# A nanobody against a DUF982 domain-containing protein

The starting design is a nanobody modelled against a mostly helical surface of a DUF982 domain-containing protein from the Rhizobium/Agrobacterium group.

Target: MRGATSGIFNVDQMNVIRDAHLDWCAEQSIDPGSPVGQQAAKMMFEAFENGHRDRAELIQACDAFVAARQEAVRLGAPAISSNAAD

Starting binder: QVQLQESGGGLVQPGGSLRLSCAASGFTDPIAFDSWVRQAPGEGREWVSTIFSFGTTKYYADSVEGRFTIARDNVKNTLYLLMDSLKSDDTAVYYCARVTRTDSGGPRTYWGQGTQVTVSS

Structure prediction before any mutation:
């Protein structure tokens, strides 16, 4: 079985990503199920697939994402919600 | 010394195509978000597109989605904007920008010098 296929992760890899994602969302006061929370998870999966696998690297990808989004919004991009829909 | 350098701008007819490049050098953090931002004469700057370092997550302004493609070559450290179906409204100076961390701490935005795109009509 190949664990390196894009978009497929084993249980231990999923736990690292899940724990980093929940920690980052809690630190930022972002609902993990919100649109921005879901985008953060996508950034973590992508960083993980590209060899950046410790918790600090995953969190830094999300910090850079937030900074880039803030710049884009200042320049007219639509804002993405950090709140849960329900 | 970090640097972003755009190239590939020029004069093109409506309906034409153009590819912009932005060469990045001196950056040490592999985790970054790269963007294209444009400024038409007499207007504020307008965000166009953003791509995450690893190249699969991409965002586009509504005005360019379906016509423009953002891409990165991580070996050459070069950002691209492929512009198709160009319209007179696309006339602007196009800037690349990078949001990344540096030795001095949190994320910062770095800007290139701009390259002019003119769509004649």
């Amino acid at each position: 079985m190949r664990g390196a296929t894009s978009g497929i992760f084993n249980v231990d890899q999923m736990n690292v990503i899940r724990d980093a994602h929940l920690d980052w969302c809690a630190e930022q006061s972002i609902d993990p199920g919100s649109p921005v929370g879901q985008q953060a998870a996508k950034m973590m999966f992508e960083a993980f697939e590209n060899g950046h696998r410790d918790r600090a690297e995953l969190i830094q990808a999300c910090d850079a994402f937030v900074a880039a989004r803030q710049e884009a919004v200042r320049l007219g991009a639509p804002a993405i919600s950090s709140n849960a829909a329900d | 010394q970090v640097q972003l350098q755009e190239s590939g701008g020029g004069l093109v007819q409506p309906g034409g195509s153009l590819r912009l490049s932005c060469a990045a050098s001196g950056f040490t953090d592999p985790i970054a978000f790269d963007s294209w931002v444009r400024q038409a004469p007499g207007e504020g700057r307008e965000w166009v597109s953003t791509i995450f370092s690893f190249g699969t997550t991409k965002y586009y302004a509504d005005s360019v989605e379906g016509r423009f493609t953002i891409a990165r070559d991580n070996v050459k450290n070069t950002l691209y904007l492929l512009m198709d179906s160009l319209k007179s409204d696309d006339t602007a100076v196009y800037y690349c920008a990078r949001v990344t961390r540096t030795d001095s701490g949190g994320p910062r935005t770095y800007w290139g010098q701009g390259t002019q795109v003119t769509v004649s009509s």

Every structure and effect on binding described here comes from computation, not experiment. Numbering runs sequentially along each chain, without an antibody scheme.

In the binder's CDR1 loop, I31 rests on target H52 and A61, and F33 on target M43, A64, F65 and A68. CDR2 covers the target from Q39 to H52, CDR3 lies along target Q60 to A68, and framework residues V37 and W47 meet target L75. Each mutant is built on the current lead, initially this design.

## 1. F33L/T57R

Binder F33 occupies the nonpolar patch around target F65, while T57 touches target M43 and hydrogen-bonds to E46. With F33L/T57R, predicted binding suffers greatly, and no reliable pose emerges. Lost aromatic surface or a lost hydrogen bond could be responsible. The starting design stays.

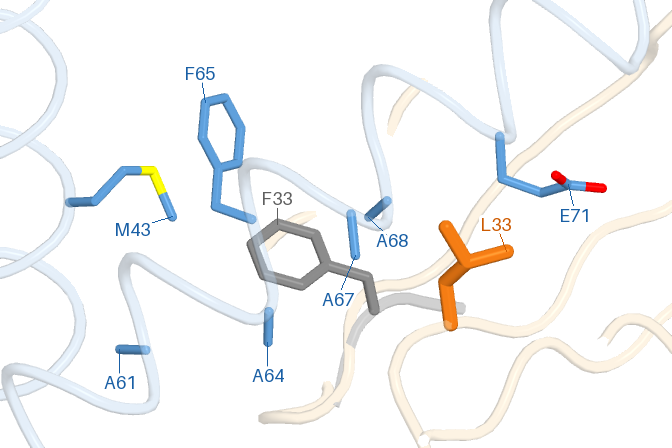
F33L near target M43, A64, F65 and A68, with the old side chain gray, the new one orange and target residues blue. Throughout, dashed lines are the polar contacts of just the one model drawn; the text goes by what most predictions agree on, which may be fewer bonds.

## 2. P107L

In CDR3, P107 leans on target A67. Introducing P107L is predicted to raise binding. Leucine lies against target D63 and A64 instead, probably because it reaches farther than the proline ring. This mutant becomes the current lead.

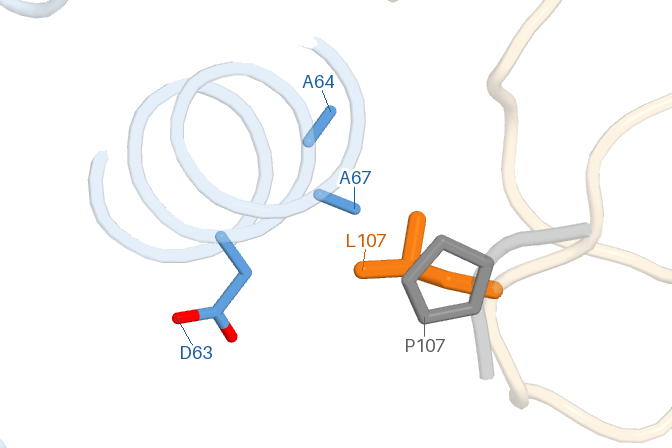
P107L beside target D63, A64 and A67.

## 3. F52Y/F54I/T57I

These CDR2 residues surround target E46, with F52 also touching target M43 and A61, F54 target A47, N50 and H52, and T57 target K42 and M43. F52Y/F54I/T57I gives a severely compromised computed affinity and is dropped. The binder cannot be placed with confidence; burying a new hydroxyl while removing one that bonds to target E46 may contribute.

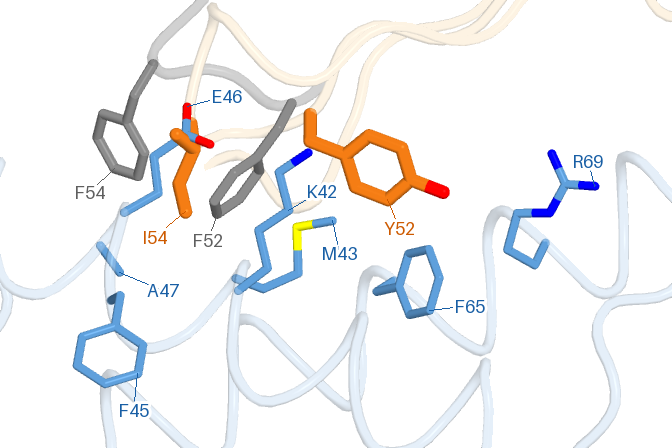
F52Y/F54I overlaid on the earlier pose, near target M43, E46 and A47.

## 4. T57K/Y59Q

Binder T57 hydrogen-bonds to target E46, while Y59 bonds to target Q39 and covers M43 and F65. The affinity of T57K/Y59Q is estimated to be far below that of the current lead, with no dependable pose. Lysine could in principle pair with glutamate, but that apparently cannot replace a short hydroxyl side chain and an aromatic ring together.

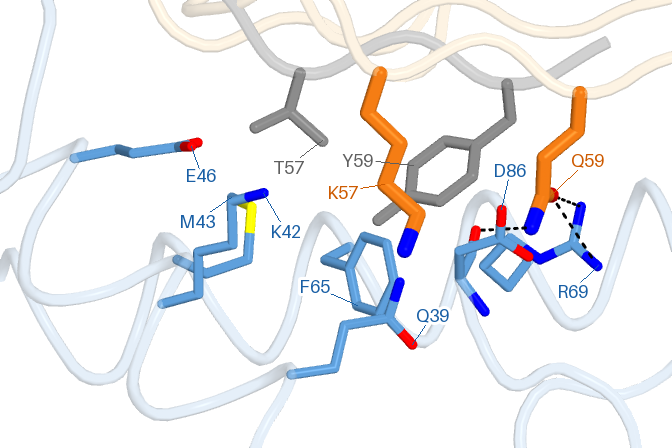
T57K/Y59Q near target Q39, M43, E46 and F65.

## 5. I31V/F54L/Y59F

Binder I31 nestles among target H52, E57, Q60 and A61, F54 lies over target A47 and N50, and Y59 bonds to target Q39. Calculations indicate that I31V/F54L/Y59F strongly disfavors complex formation. No clear pose remains, suggesting that even conservative losses of bulk and hydrogen bonding are costly in combination.

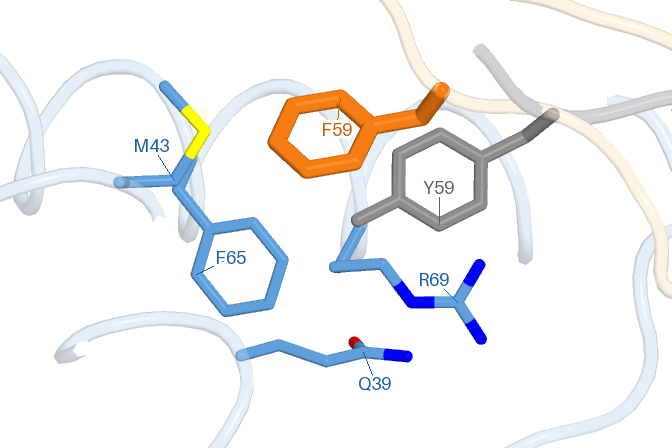
Y59F beside target Q39, M43, F65 and R69.

## 6. D29S/A32Y

In CDR1, D29 hydrogen-bonds to target Q60, and A32 has no lasting target partner. With D29S/A32Y, predicted binding improves, and both edits are carried forward. Serine keeps the bond, tyrosine makes no consistent contact, and binder R101 regains a salt bridge to target D63 seen in the starting design. Contacts at the edited positions do not explain the gain.

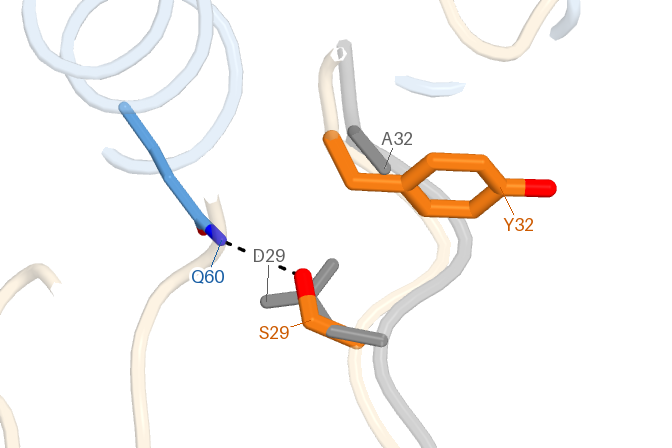
D29S/A32Y with target Q60.

## 7. G55K/V99W

Binder G55 only grazes target E46, while V99 in CDR3 sits on target A67 and A68. Introducing G55K/V99W is expected to lower binding sharply, so the current lead stands. No convincing pose is found. Tryptophan may crowd the helix, or the CDR2 turn may need glycine's flexibility.

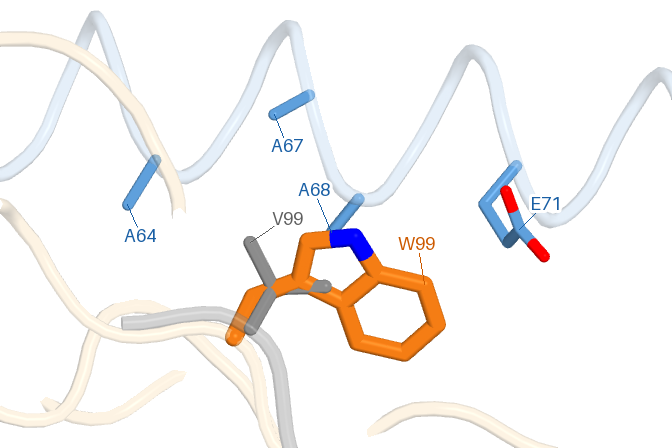
V99W overlaid on the earlier pose, near target A64, A67, A68 and E71.

## 8. I31D/T56L/T57E

Binder I31 fills the space between target H52 and A61, while T56 and T57 hydrogen-bond to target E46. I31D/T56L/T57E gives a greatly reduced modelled affinity.

The binder shifts, and E57 bonds to target Q39 and forms a salt bridge with K42. Binder D31 and L56 lack steady partners, F33 leaves target M43 for E71 and A72, and S29 and P30 lose their contacts. The new charge pair seemingly cannot repay the disrupted fit.

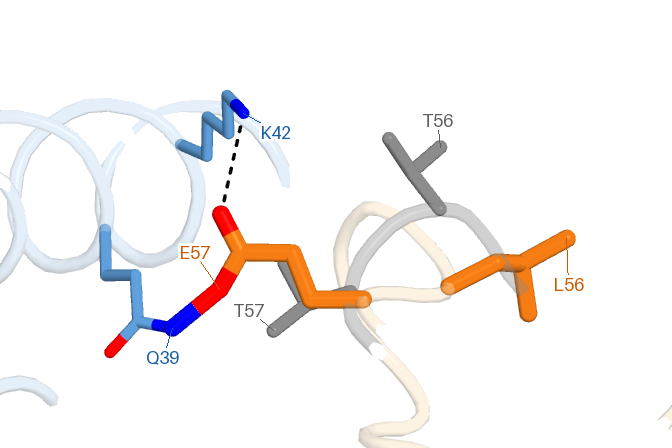
T56L/T57E near target Q39 and K42, with the old binder overlaid on the new pose.

## 9. S29T/T56N

Binder S29 hydrogen-bonds to target Q60, and the T56 backbone to target E46. The affinity of S29T/T56N is estimated to be much lower than that of the current lead, and its placement is uncertain. Both bonds remain chemically possible, so the contacts offer no clear explanation.

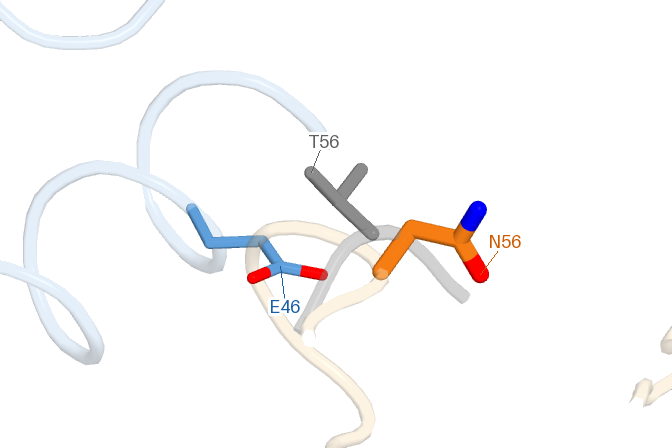
T56N overlaid on the earlier pose, beside target E46.

## 10. P30G/I31V

Binder P30 and I31 both touch target H52, with I31 extending to E57, Q60 and A61. In the calculations, P30G/I31V heavily disfavors the complex, leaving no trustworthy pose. Glycine may loosen CDR1, and valine may underfill the site.

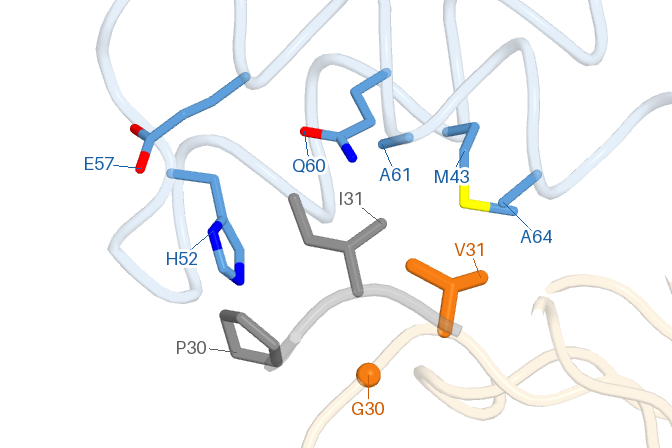
P30G/I31V near target H52, E57, Q60 and A61.

## 11. I31P

Here binder I31, lodged against target H52, E57, Q60 and A61, changes alone. With I31P, predicted binding suffers badly, and the pose is unresolved. Proline probably lacks isoleucine's reach and may also distort the loop.

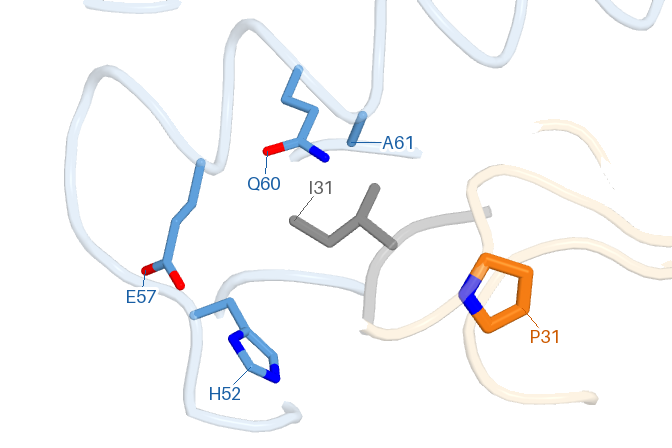
I31P overlaid on the earlier pose, among target H52, E57, Q60 and A61.

## 12. I31A/F52Y/Y59I

Binder I31 and F52 share target A61, while Y59 bonds to target Q39 and touches F65. Introducing I31A/F52Y/Y59I is predicted to lower binding steeply, without a reliable pose. Lost packing is a plausible cause, though the edits' effects cannot be separated.

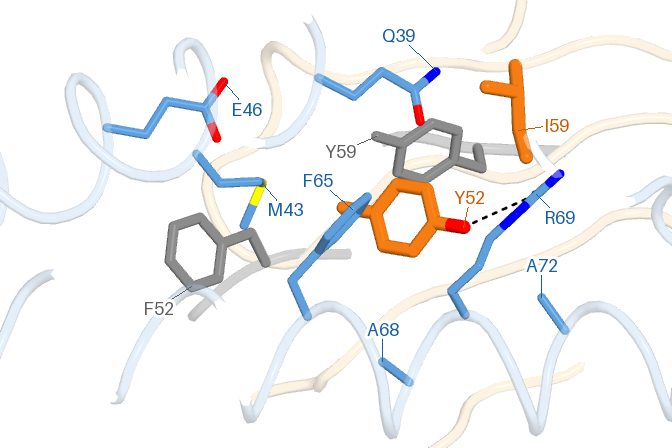
F52Y/Y59I near target Q39, M43, E46 and F65.

## 13. S29F/P30S/L107Y

Binder S29 bonds to target Q60, P30 rests on target H52, and L107 on target D63 and A64. S29F/P30S/L107Y gives an improved computed affinity and becomes the current lead.

Binder F29 has no regular partner, but S30 hydrogen-bonds to target H52, and Y107 spans target D63, A64 and A67 while bonding to the Q60 backbone. Elsewhere, binder G55, T109 and W111 engage target E46, E71 and L75, respectively, while R101 loses its contacts. Tyrosine's ring and hydroxyl plausibly suit this helix, but no single edit can be credited.

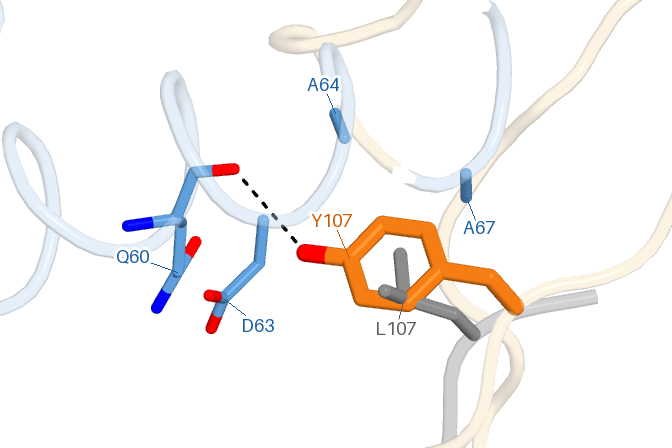
L107Y beside target Q60, D63, A64 and A67.

## 14. S30P

Binder S30 hydrogen-bonds to target H52, and S30P restores the original residue. Its affinity is estimated to be far lower than that of the current lead, with no credible pose, so serine stays. Earlier leads tolerate proline, which suggests that serine's hydroxyl or flexibility matters in the context of binder F29 and Y107.

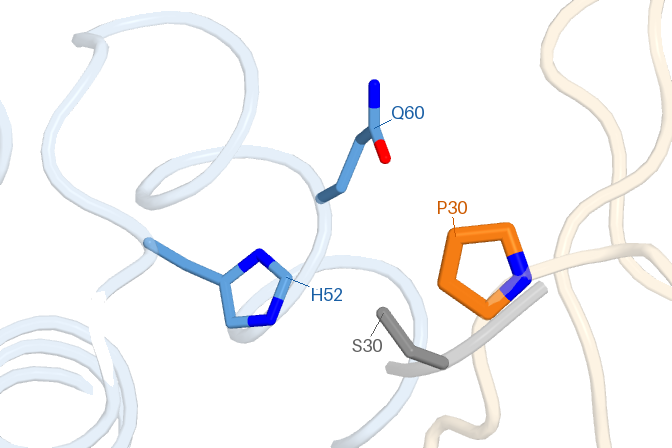
S30P overlaid on the earlier pose, near target H52 and Q60.

## 15. I31S/F52P/G55K

Binder I31 and F52 flank target A61, and the G55 backbone bonds to target E46. Calculations indicate that I31S/F52P/G55K strongly disfavors association. No pose is well supported, perhaps because the edits strip nonpolar surface and constrain CDR2.

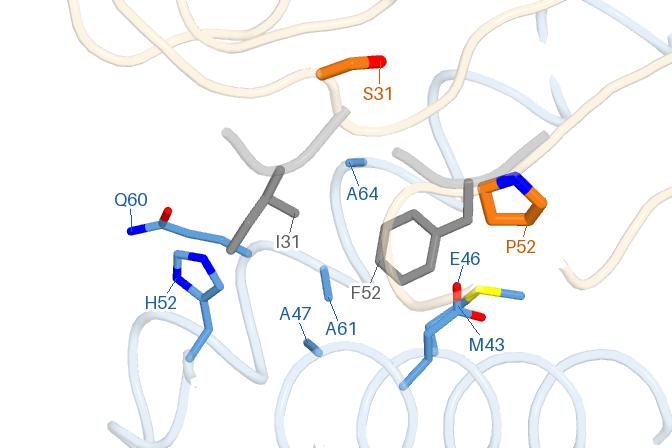
I31S/F52P overlaid on the earlier pose, near target M43, E46, H52 and A61.

## 16. S30I/F54L/V99T

Binder S30 and F54 both meet target H52, and V99 touches target A67 and A68. With S30I/F54L/V99T, modelled binding suffers severely, and the binder's position is uncertain. A lost hydroxyl, a lost ring or new polarity against the alanines could each contribute.

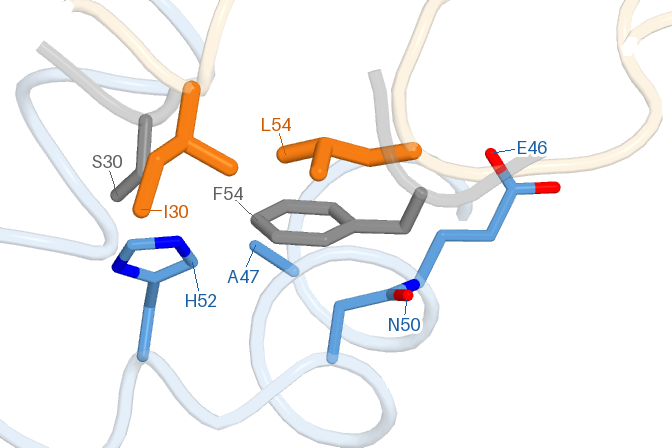
S30I/F54L near target E46, A47, N50 and H52.

## What the target wants

The best design is mutant 13, which differs from the start by D29F/P30S/A32Y/P107Y. It has a confidently modelled interface and far better predicted binding.

Final binder: QVQLQESGGGLVQPGGSLRLSCAASGFTFSIYFDSWVRQAPGEGREWVSTIFSFGTTKYYADSVEGRFTIARDNVKNTLYLLMDSLKSDDTAVYYCARVTRTDSGGYRTYWGQGTQVTVSS

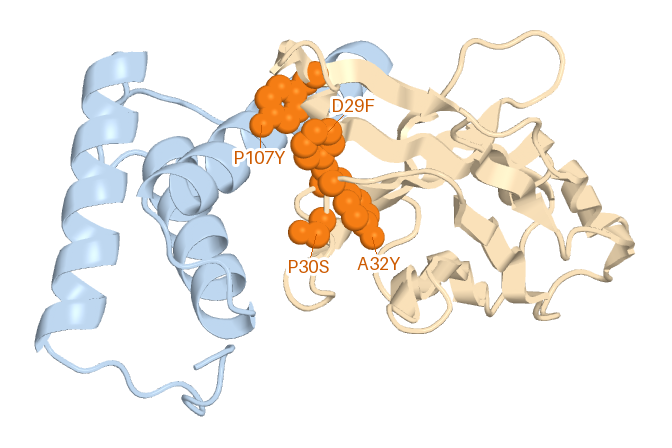
The final complex, with the target pale blue, the binder pale orange and side chains that differ from the start as orange spheres.

The predictions favor a nonpolar core on the binder: isoleucine at 31, phenylalanines at 33, 52 and 54, and compact valine at 99, with framework W47 against target L75. Around it, they favor binder G55, T56 and T57 bonding to target E46, Y59 to target Q39, and S30 to target H52. At binder position 107, they prefer a side chain longer than proline, with tyrosine in the best combination.

Single edits support only positions 30, 31 and 107; the other preferences rest on combined edits and modelled contacts. The predictions disfavor proline at 31, or at 30 in the final loop, and combinations that shrink the core, add polarity to it, enlarge residue 99 or replace the small residues around target E46.